# Editing a nanobody against a bacterial KaiB domain-containing protein

The target, a bacterial KaiB domain-containing protein: MATYALKLYVTGQTPRSERAIANLQMLCENQLQGQYQLIIVDVLEFPGLAEEEKIIATPTLIKELPPPLRRIIGDLSDSTEVLSGLDIHRFGPSVPGNLADRPQGDA

The starting nanobody, numbered sequentially along its chain: QLQLVESGGGLVQAGGSLRLSCTASGSINIMGWFRQGPGKEREFVAVIIWNDGNTYYVDSVKGRFTISRDNAKNTLYLQMNSLKSEDTAVYYCAATRYVRGSYPTYWGKGTRVTVSS

The predicted pose of the binder on its target:
Amino acid sequence: MATYALKLYVTGQTPRSERAIANLQMLCENQLQGQYQLIIVDVLEFPGLAEEEKIIATPTLIKELPPPLRRIIGDLSDSTEVLSGLDIHRFGPSVPGNLADRPQGDA
Amino acid sequence: QLQLVESGGGLVQAGGSLRLSCTASGSINIMGWFRQGPGKEREFVAVIIWNDGNTYYVDSVKGRFTISRDNAKNTLYLQMNSLKSEDTAVYYCAATRYVRGSYPTYWGKGTRVTVSS
Repeated sequence: MATYALKLYVTGQTPRSERAIANLQMLCENQLQGQYQLIIVDVLEFPGLAEEEKIIATPTLIKELPPPLRRIIGDLSDSTEVLSGLDIHRFGPSVPGNLADRPQGDA
Repeated sequence: QLQLVESGGGLVQAGGSLRLSCTASGSINIMGWFRQGPGKEREFVAVIIWNDGNTYYVDSVKGRFTISRDNAKNTLYLQMNSLKSEDTAVYYCAATRYVRGSYPTYWGKGTRVTVSS
């Protein structure tokens, strides 16, 4: 099973940054069930990384793995919008079931 | 390295109460409780944003559980009332803190709560 590789860019230690982080933690634990790696980057401390990734607004959440690469901007409060925007197909309720779809790991 | 020490778990009858505690060894930005029941995936329970006190709960515990903090003791609490058998789980404290441009999350070892019918 593929592990989701997620990166969240925020600007400074602000209420906006903290809300986005809390929303993401809730989403990841409820929807990705421990099958994720999350890195959070403050663009003020790592402006070169933000420039390299073309970060134009924060918060910006990027799914690097599995393909396809996707990004969304916002406070991440709507988990359905976040999962849809990142092209994340939740593996069924911890049971692989009779689904025809496979985890989206191929480009 | 942030250290988290949980306590307060135990055996309790349905309808009873328990209070969980988690003490952190340093500064915190976000802190919360997660739980994993037998044969289940880990799930979010409650979180508090440390500086402004805003709280968020999973729907199944609203009205029964209260998350709170004591800034002087650097301690997070979870008051669990009207406990049900489905609340049986290992409860994990988690904290996120800002460290040099990143927000690593630290996890406690967990404290077991068993609710008997």

All structures here were modeled, so every effect on binding is a prediction rather than a measurement.

## Design 1: p.Arg100Tyr

Arg100, in the nanobody's CDR3 loop, only grazed target Glu45 and Phe46. With tyrosine there, the design ranked far worse than the starting nanobody and could not be placed reliably on the target. So slight a contact does not explain the loss, though the arginine's charge may have complemented the acidic surface nearby.

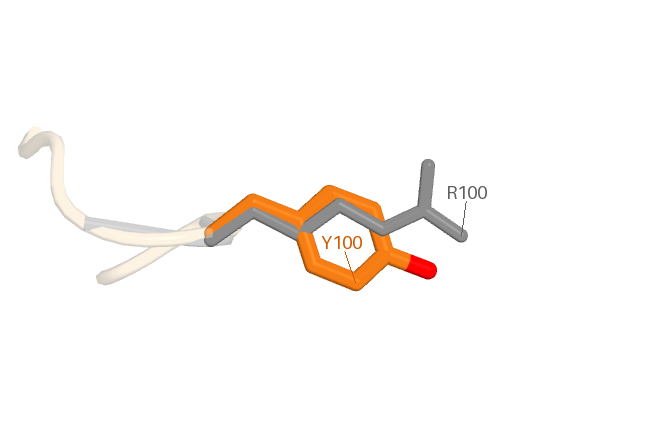
Close-up of p.Arg100Tyr, with the old side chain gray and the new one orange; target residues, blue in other close-ups, are too distant to appear. In every panel, a dashed line is a polar contact in that particular model; the discussion ignores those that don't recur across predictions.

## Design 2: p.Ser102Leu

Leucine replaced CDR3 Ser102, which hydrogen-bonded to the backbone of target Ile40. Computed binding went up, and this design became the running best. Leu102 lay against target Val41 and Phe46, while the neighboring binder Tyr103 gained a backbone-to-backbone hydrogen bond with Ile40. The gain probably came from covering a hydrophobic patch while still giving the target strand a hydrogen-bonding partner.

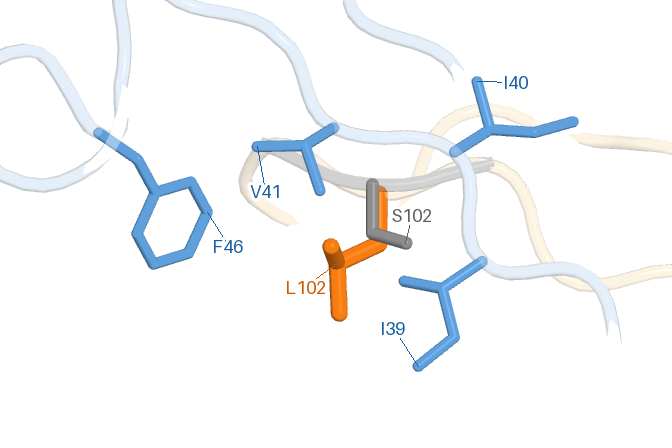
The p.Ser102Leu edit beside target Ile39, Ile40, Val41 and Phe46.

## Design 3: p.Thr105Gln

Near the end of CDR3, Thr105 made a hydrogen bond to Gln25 on the target helix. Changing it to glutamine sent computed binding far below the running best, and no dependable pose emerged. Glutamine can also form hydrogen bonds, but its longer, more flexible side chain may have overshot a partner that threonine reached neatly.

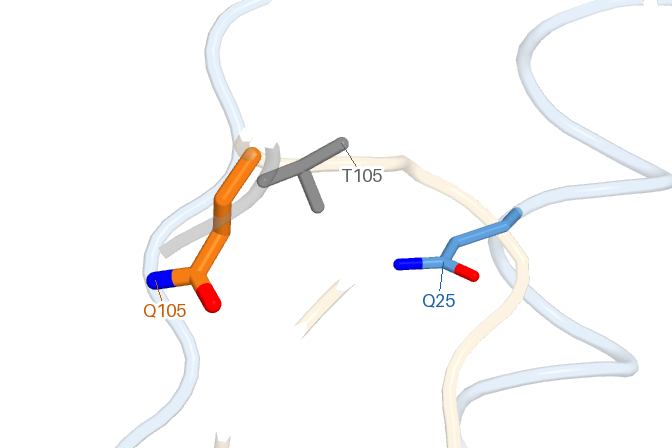
The p.Thr105Gln variant laid onto the earlier pose, with target Gln25.

## Design 4: p.Val47Met

Binder Val47, on the strand leading into CDR2, touched target Met26. The methionine version ranked better and became the running best, carrying Leu102 with it. Met47 contacted target Ala22 instead, binder Tyr56 also reached Ala22, and binder Tyr103 gained a hydrogen bond to the backbone of target Gly12. Alanine leaves room on a helix surface, which a long, adaptable methionine plausibly filled better than valine.

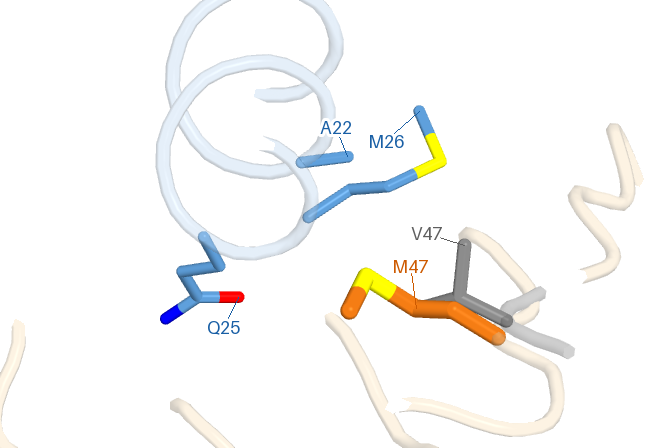
The p.Val47Met edit with target Ala22, Gln25 and Met26.

## Design 5: p.Thr105Gln

Glutamine was next placed at binder position 105 in the Met47 background, where threonine still hydrogen-bonded to target Gln25. The design ranked far worse than the running best and lacked a reliable pose. The same result in both backgrounds suggested a local need for threonine's compact geometry.

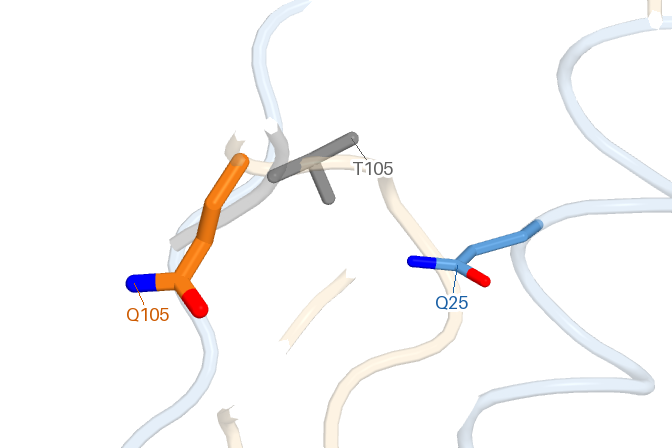
Target Gln25 and the p.Thr105Gln variant, superimposed on the earlier design's pose.

## Design 6: p.Thr96Ile

Thr96, at the base of CDR3, also hydrogen-bonded to target Gln25. Isoleucine left computed binding about level, so the edit was not kept. Ile96 rested against target Ile21 and Gln25, but the hydrogen bonds from both binder threonines to Gln25 were gone. New nonpolar contact seems to have roughly paid for the lost polar bonds.

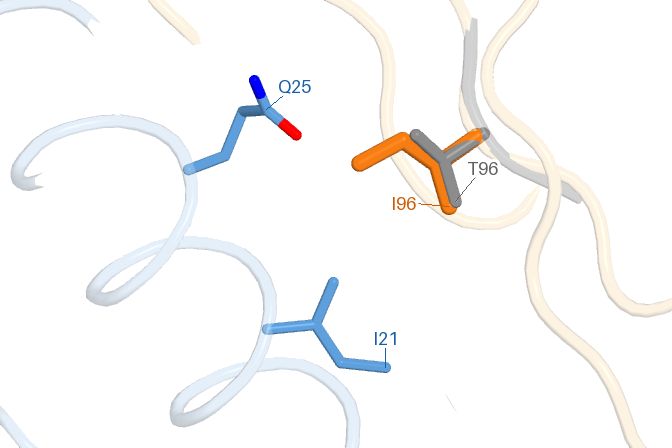
The p.Thr96Ile edit next to target Ile21 and Gln25.

## Design 7: p.Asn51Ser

In CDR2, Asn51 made only marginal contact with target Glu18 before it was shortened to serine. The design ranked about the same, and the running best stood. Ser51 formed a hydrogen bond to Glu18, but at the rim of an interface such a bond may be worth little more than the bonds to water it replaces.

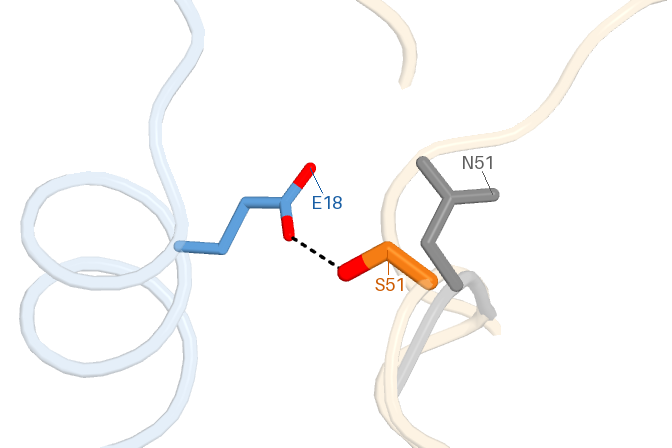
The p.Asn51Ser edit with target Glu18.

## Design 8: p.Gly101Ile

Gly101 in CDR3 paired its backbone with that of target Asp42 through a hydrogen bond. When it became isoleucine, computed binding dropped steeply, and the complex had no trustworthy arrangement. A branched side chain probably either crowded this close approach or disfavored a loop conformation that glycine allowed.

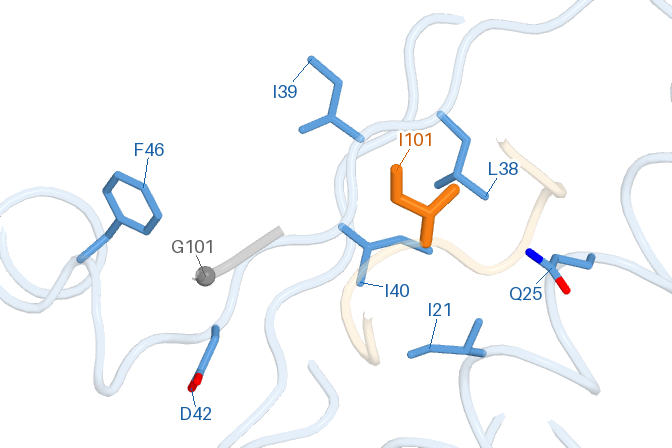
The p.Gly101Ile variant laid onto the earlier pose, among target residues including Ile21, Ile40, Asp42 and Phe46.

## Design 9: p.Tyr98Asn

Asparagine replaced CDR3 Tyr98, which lay against target Gln13 and Asp42 and hydrogen-bonded to the latter. This design ranked far worse. Asn98 kept only the Gln13 contact, while binder Tyr56 lost target Ala22 and binder Tyr103 lost its bond to target Gly12. Asparagine was apparently too short to span the site, and the disturbance seems to have spread across the interface.

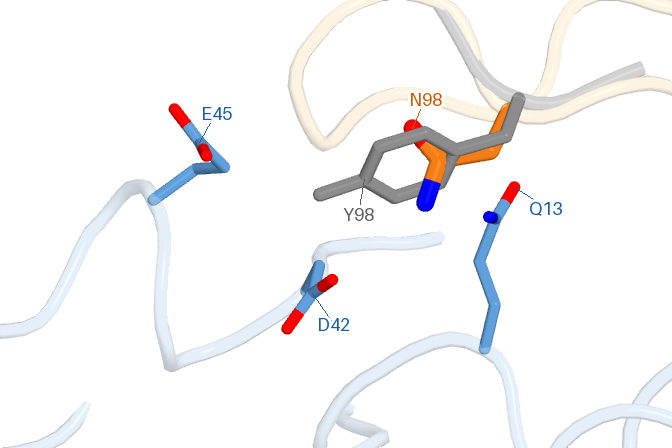
The p.Tyr98Asn edit with target Gln13, Asp42 and Glu45.

## Design 10: p.Arg100Trp

Binder Arg100, with its faint contacts to target Glu45 and Phe46, was exchanged for tryptophan. Computed binding went down sharply. Trp100 merely brushed the same residues, and the nanobody shifted on the target. The direct contacts again explained little, but both aromatic replacements removed a positive charge and added a rigid ring, either of which could have mattered.

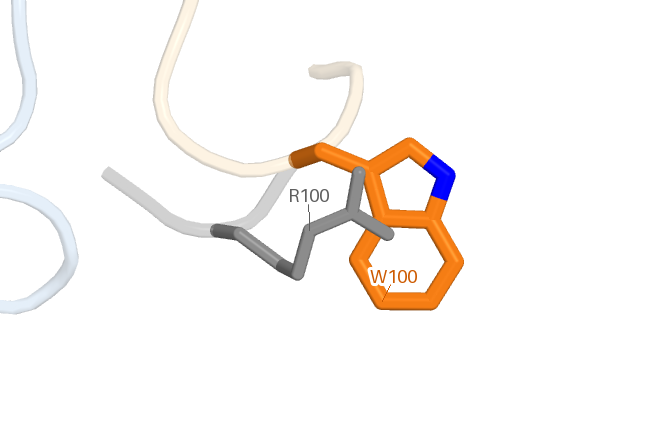
The p.Arg100Trp edit, with no target residue near enough to draw.

## Design 11: p.Ile30Phe

Ile30 in CDR1 nestled against Glu18, Ile21 and Ala22 of the target helix. With phenylalanine, the design ranked far worse. The ring kept Glu18 and Ile21 but not Ala22. Binder Ile49 also lost target Arg19, and binder Tyr103 and Thr105 lost their hydrogen bonds to target Gly12 and Gln25. The extra bulk likely pushed the surfaces out of fit.

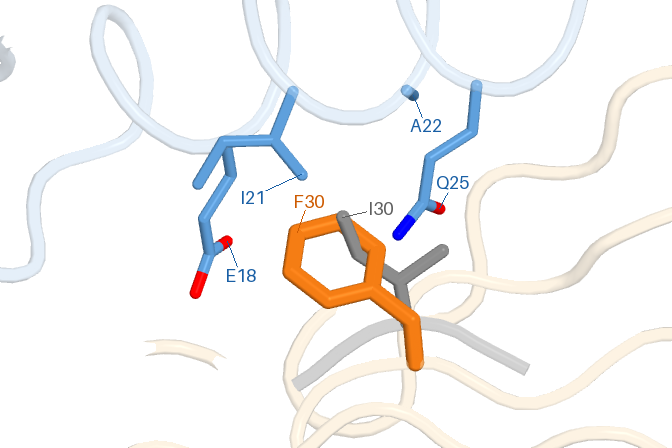
The p.Ile30Phe edit facing target Glu18, Ile21, Ala22 and Gln25.

## Design 12: p.Ile30Val

Valine trimmed a single carbon from binder Ile30, the side chain touching target Glu18, Ile21 and Ala22. Computed binding fell a long way. Val30 reached only Ala22, and added contact between binder Asn29 and target Glu18 did not compensate. Taken with phenylalanine, this pointed to a site closely matched to isoleucine's size and shape.

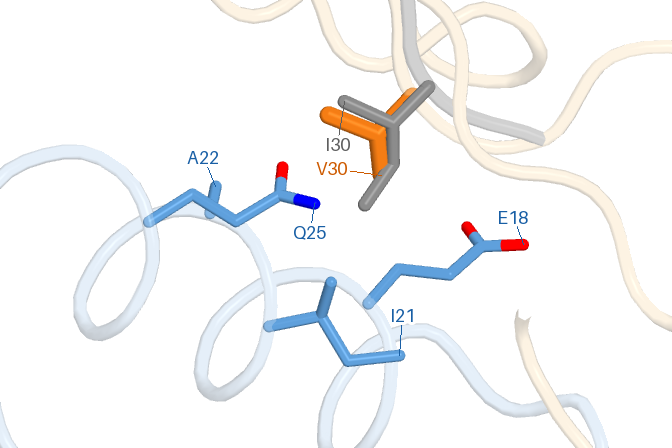
The p.Ile30Val edit with target Glu18, Ile21, Ala22 and Gln25.

## Design 13: p.Tyr98Lys

Lysine took the place of binder Tyr98, the partner of target Gln13 and Asp42. The result ranked far worse, with no convincing pose. A positive charge might seem suited to Asp42, but a flexible chain presumably could not reproduce the ring's flat surface and precisely held hydroxyl.

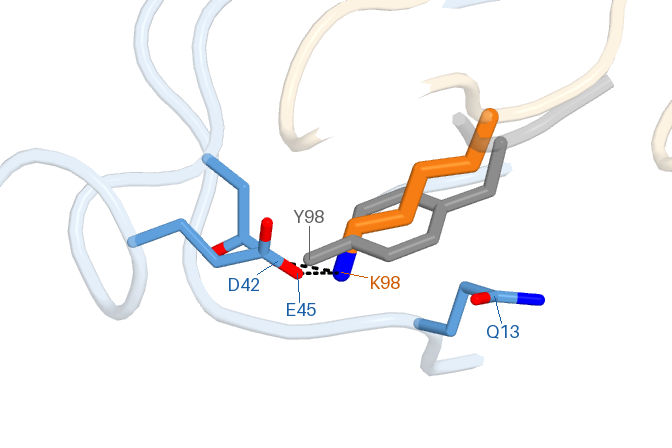
The p.Tyr98Lys edit near target Gln13, Asp42 and Glu45.

## Design 14: p.Leu102Ser

Binder Leu102, which covered target Val41 and Phe46, was returned to serine with Met47 still present. Computed binding went down, so leucine stayed. Ser102 recovered its hydrogen bond to the target Ile40 backbone, but the hydrophobic contacts disappeared, as did binder Tyr103's backbone bond to Ile40. This mirrored design 2 and supported a contribution from leucine with either residue at position 47.

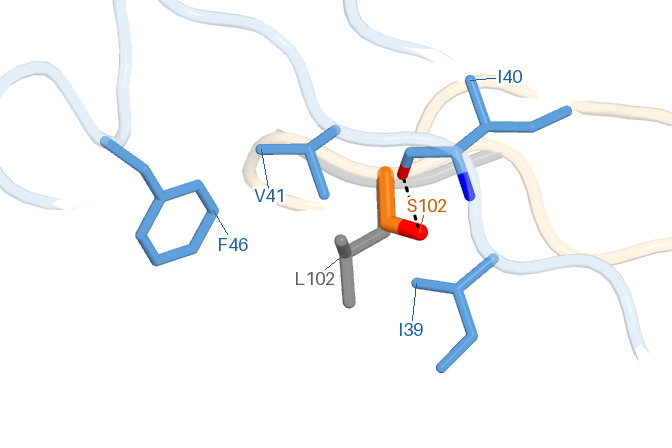
The p.Leu102Ser edit beside target Ile39, Ile40, Val41 and Phe46.

## Design 15: p.Asn29Arg

Asn29 in CDR1 hydrogen-bonded to target Gln13 and Glu18. Arginine there ranked about even with the running best and was not carried forward. Arg29 lay along Glu18 and formed a salt bridge with it, but gave up Gln13. Binder Ile30 also lost target Ala22, and binder Tyr103 its bond to target Gly12. The charge pair appears to have just offset those losses.

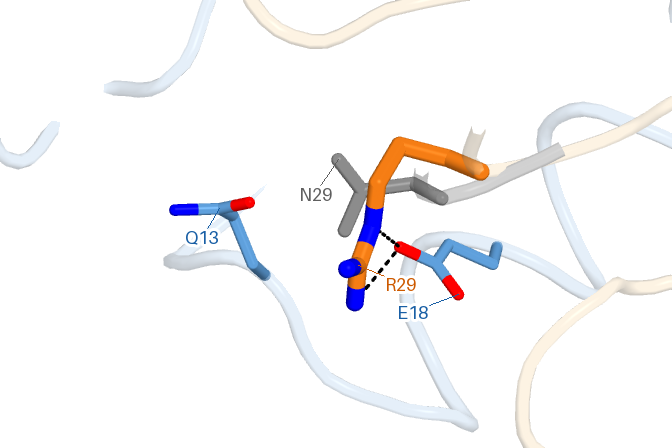
The p.Asn29Arg edit with target Gln13 and Glu18.

## Design 16: p.Tyr98Ser

Serine kept a hydroxyl at binder position 98 while removing the ring that met target Gln13 and Asp42. There was a large fall in computed binding, and the pose became uncertain. A hydroxyl so close to the backbone probably could not reach Asp42. Like asparagine and lysine, serine also lacked tyrosine's aromatic surface.

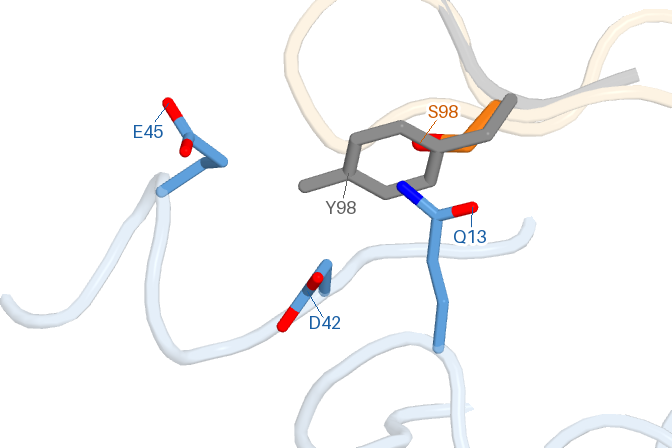
The p.Tyr98Ser edit alongside target Gln13, Asp42 and Glu45.

## Design 17: p.Ile30Lys

Binder Ile30, seated against target Glu18, Ile21 and Ala22, was changed to lysine. The design ranked far worse. The nanobody adopted a different pose, with Lys30 touching target Phe91, outside the original site. Burying a charge against Ile21 and Ala22 was probably too costly, even with Glu18 close by.

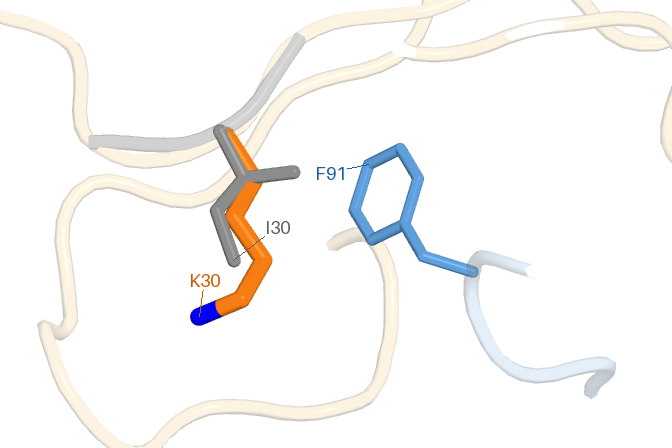
The p.Ile30Lys edit and target Phe91, with the old binder laid onto the new pose.

## Design 18: p.Gly101Phe

Phenylalanine was substituted for binder Gly101, the backbone partner of target Asp42. Computed binding went far down, and no reliable placement was found. Since aromatic and branched side chains fared alike, the likely requirement was glycine's small size or backbone freedom, although no small replacement was tested.

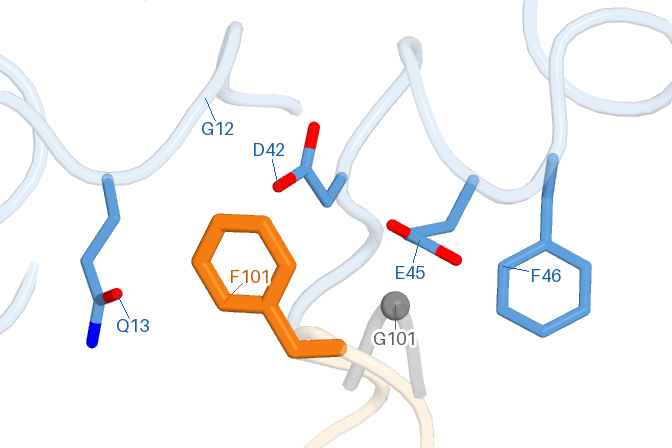
The p.Gly101Phe edit with target Gly12, Gln13, Asp42, Glu45 and Phe46.

## Design 19: p.Leu102Trp

Binder Leu102, in contact with target Val41 and Phe46, was enlarged to tryptophan. This ranked far worse than the running best and gave no well-defined complex. The patch seems to have suited a medium-sized hydrophobic side chain: serine left it uncovered, while tryptophan was probably too bulky beside the paired backbones.

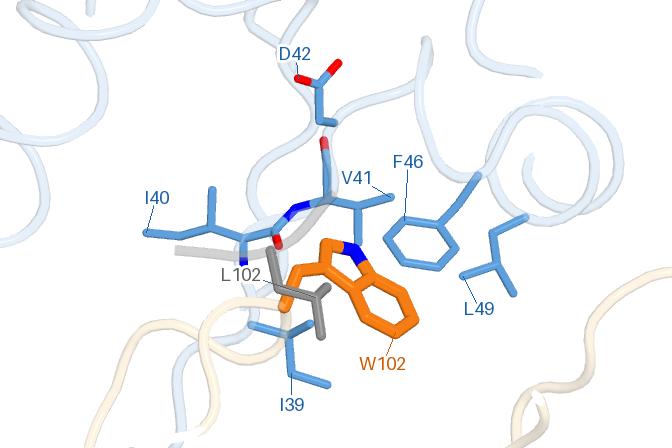
The p.Leu102Trp edit among target residues including Ile40, Val41, Phe46 and Leu49.

## The overall best design

The best was design 4, which combined p.Ser102Leu with p.Val47Met. It ranked far better than the starting nanobody, and its interface was predicted with confidence.

Its sequence: QLQLVESGGGLVQAGGSLRLSCTASGSINIMGWFRQGPGKEREFVAMIIWNDGNTYYVDSVKGRFTISRDNAKNTLYLQMNSLKSEDTAVYYCAATRYVRGLYPTYWGKGTRVTVSS

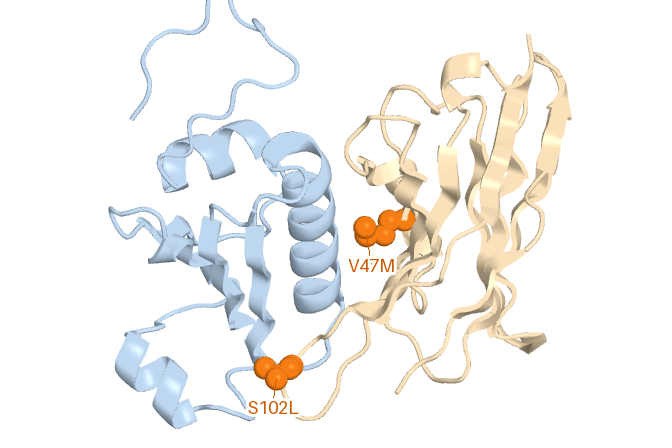
The final complex, with the target pale blue, the binder pale orange, and binder Met47 and Leu102 as orange spheres.

## What this target wants from a binder

Along the target strand from Ile40 to Asp42, the predictions favored a CDR3 close enough to pair backbones through Gly101 and Tyr103. They also favored leucine at binder position 102 to cover target Val41 and Phe46, and tyrosine at 98 to span target Gln13 and Asp42. Binder Arg100 was preferred to aromatic replacements, for reasons its contacts left unclear.

Against the target helix, the models favored closely fitted nonpolar side chains: isoleucine at binder position 30 and methionine at 47, joined around target Ala22 by binder Ile49 and Tyr56. A short hydrogen-bonding threonine at binder position 105 suited target Gln25. The framework added contacts that were never edited, with Phe44 against target Met26, Phe34 against target Glu29, and Arg42 in a salt bridge to that glutamate.

Binder positions 29, 51 and 96 each tolerated a change, but their new contacts brought no clear gain in computed binding. The predictions argued against bulk at 101, large rings at 100 or 102, resizing or charging 30, lengthening 105, and removing the tyrosine at 98.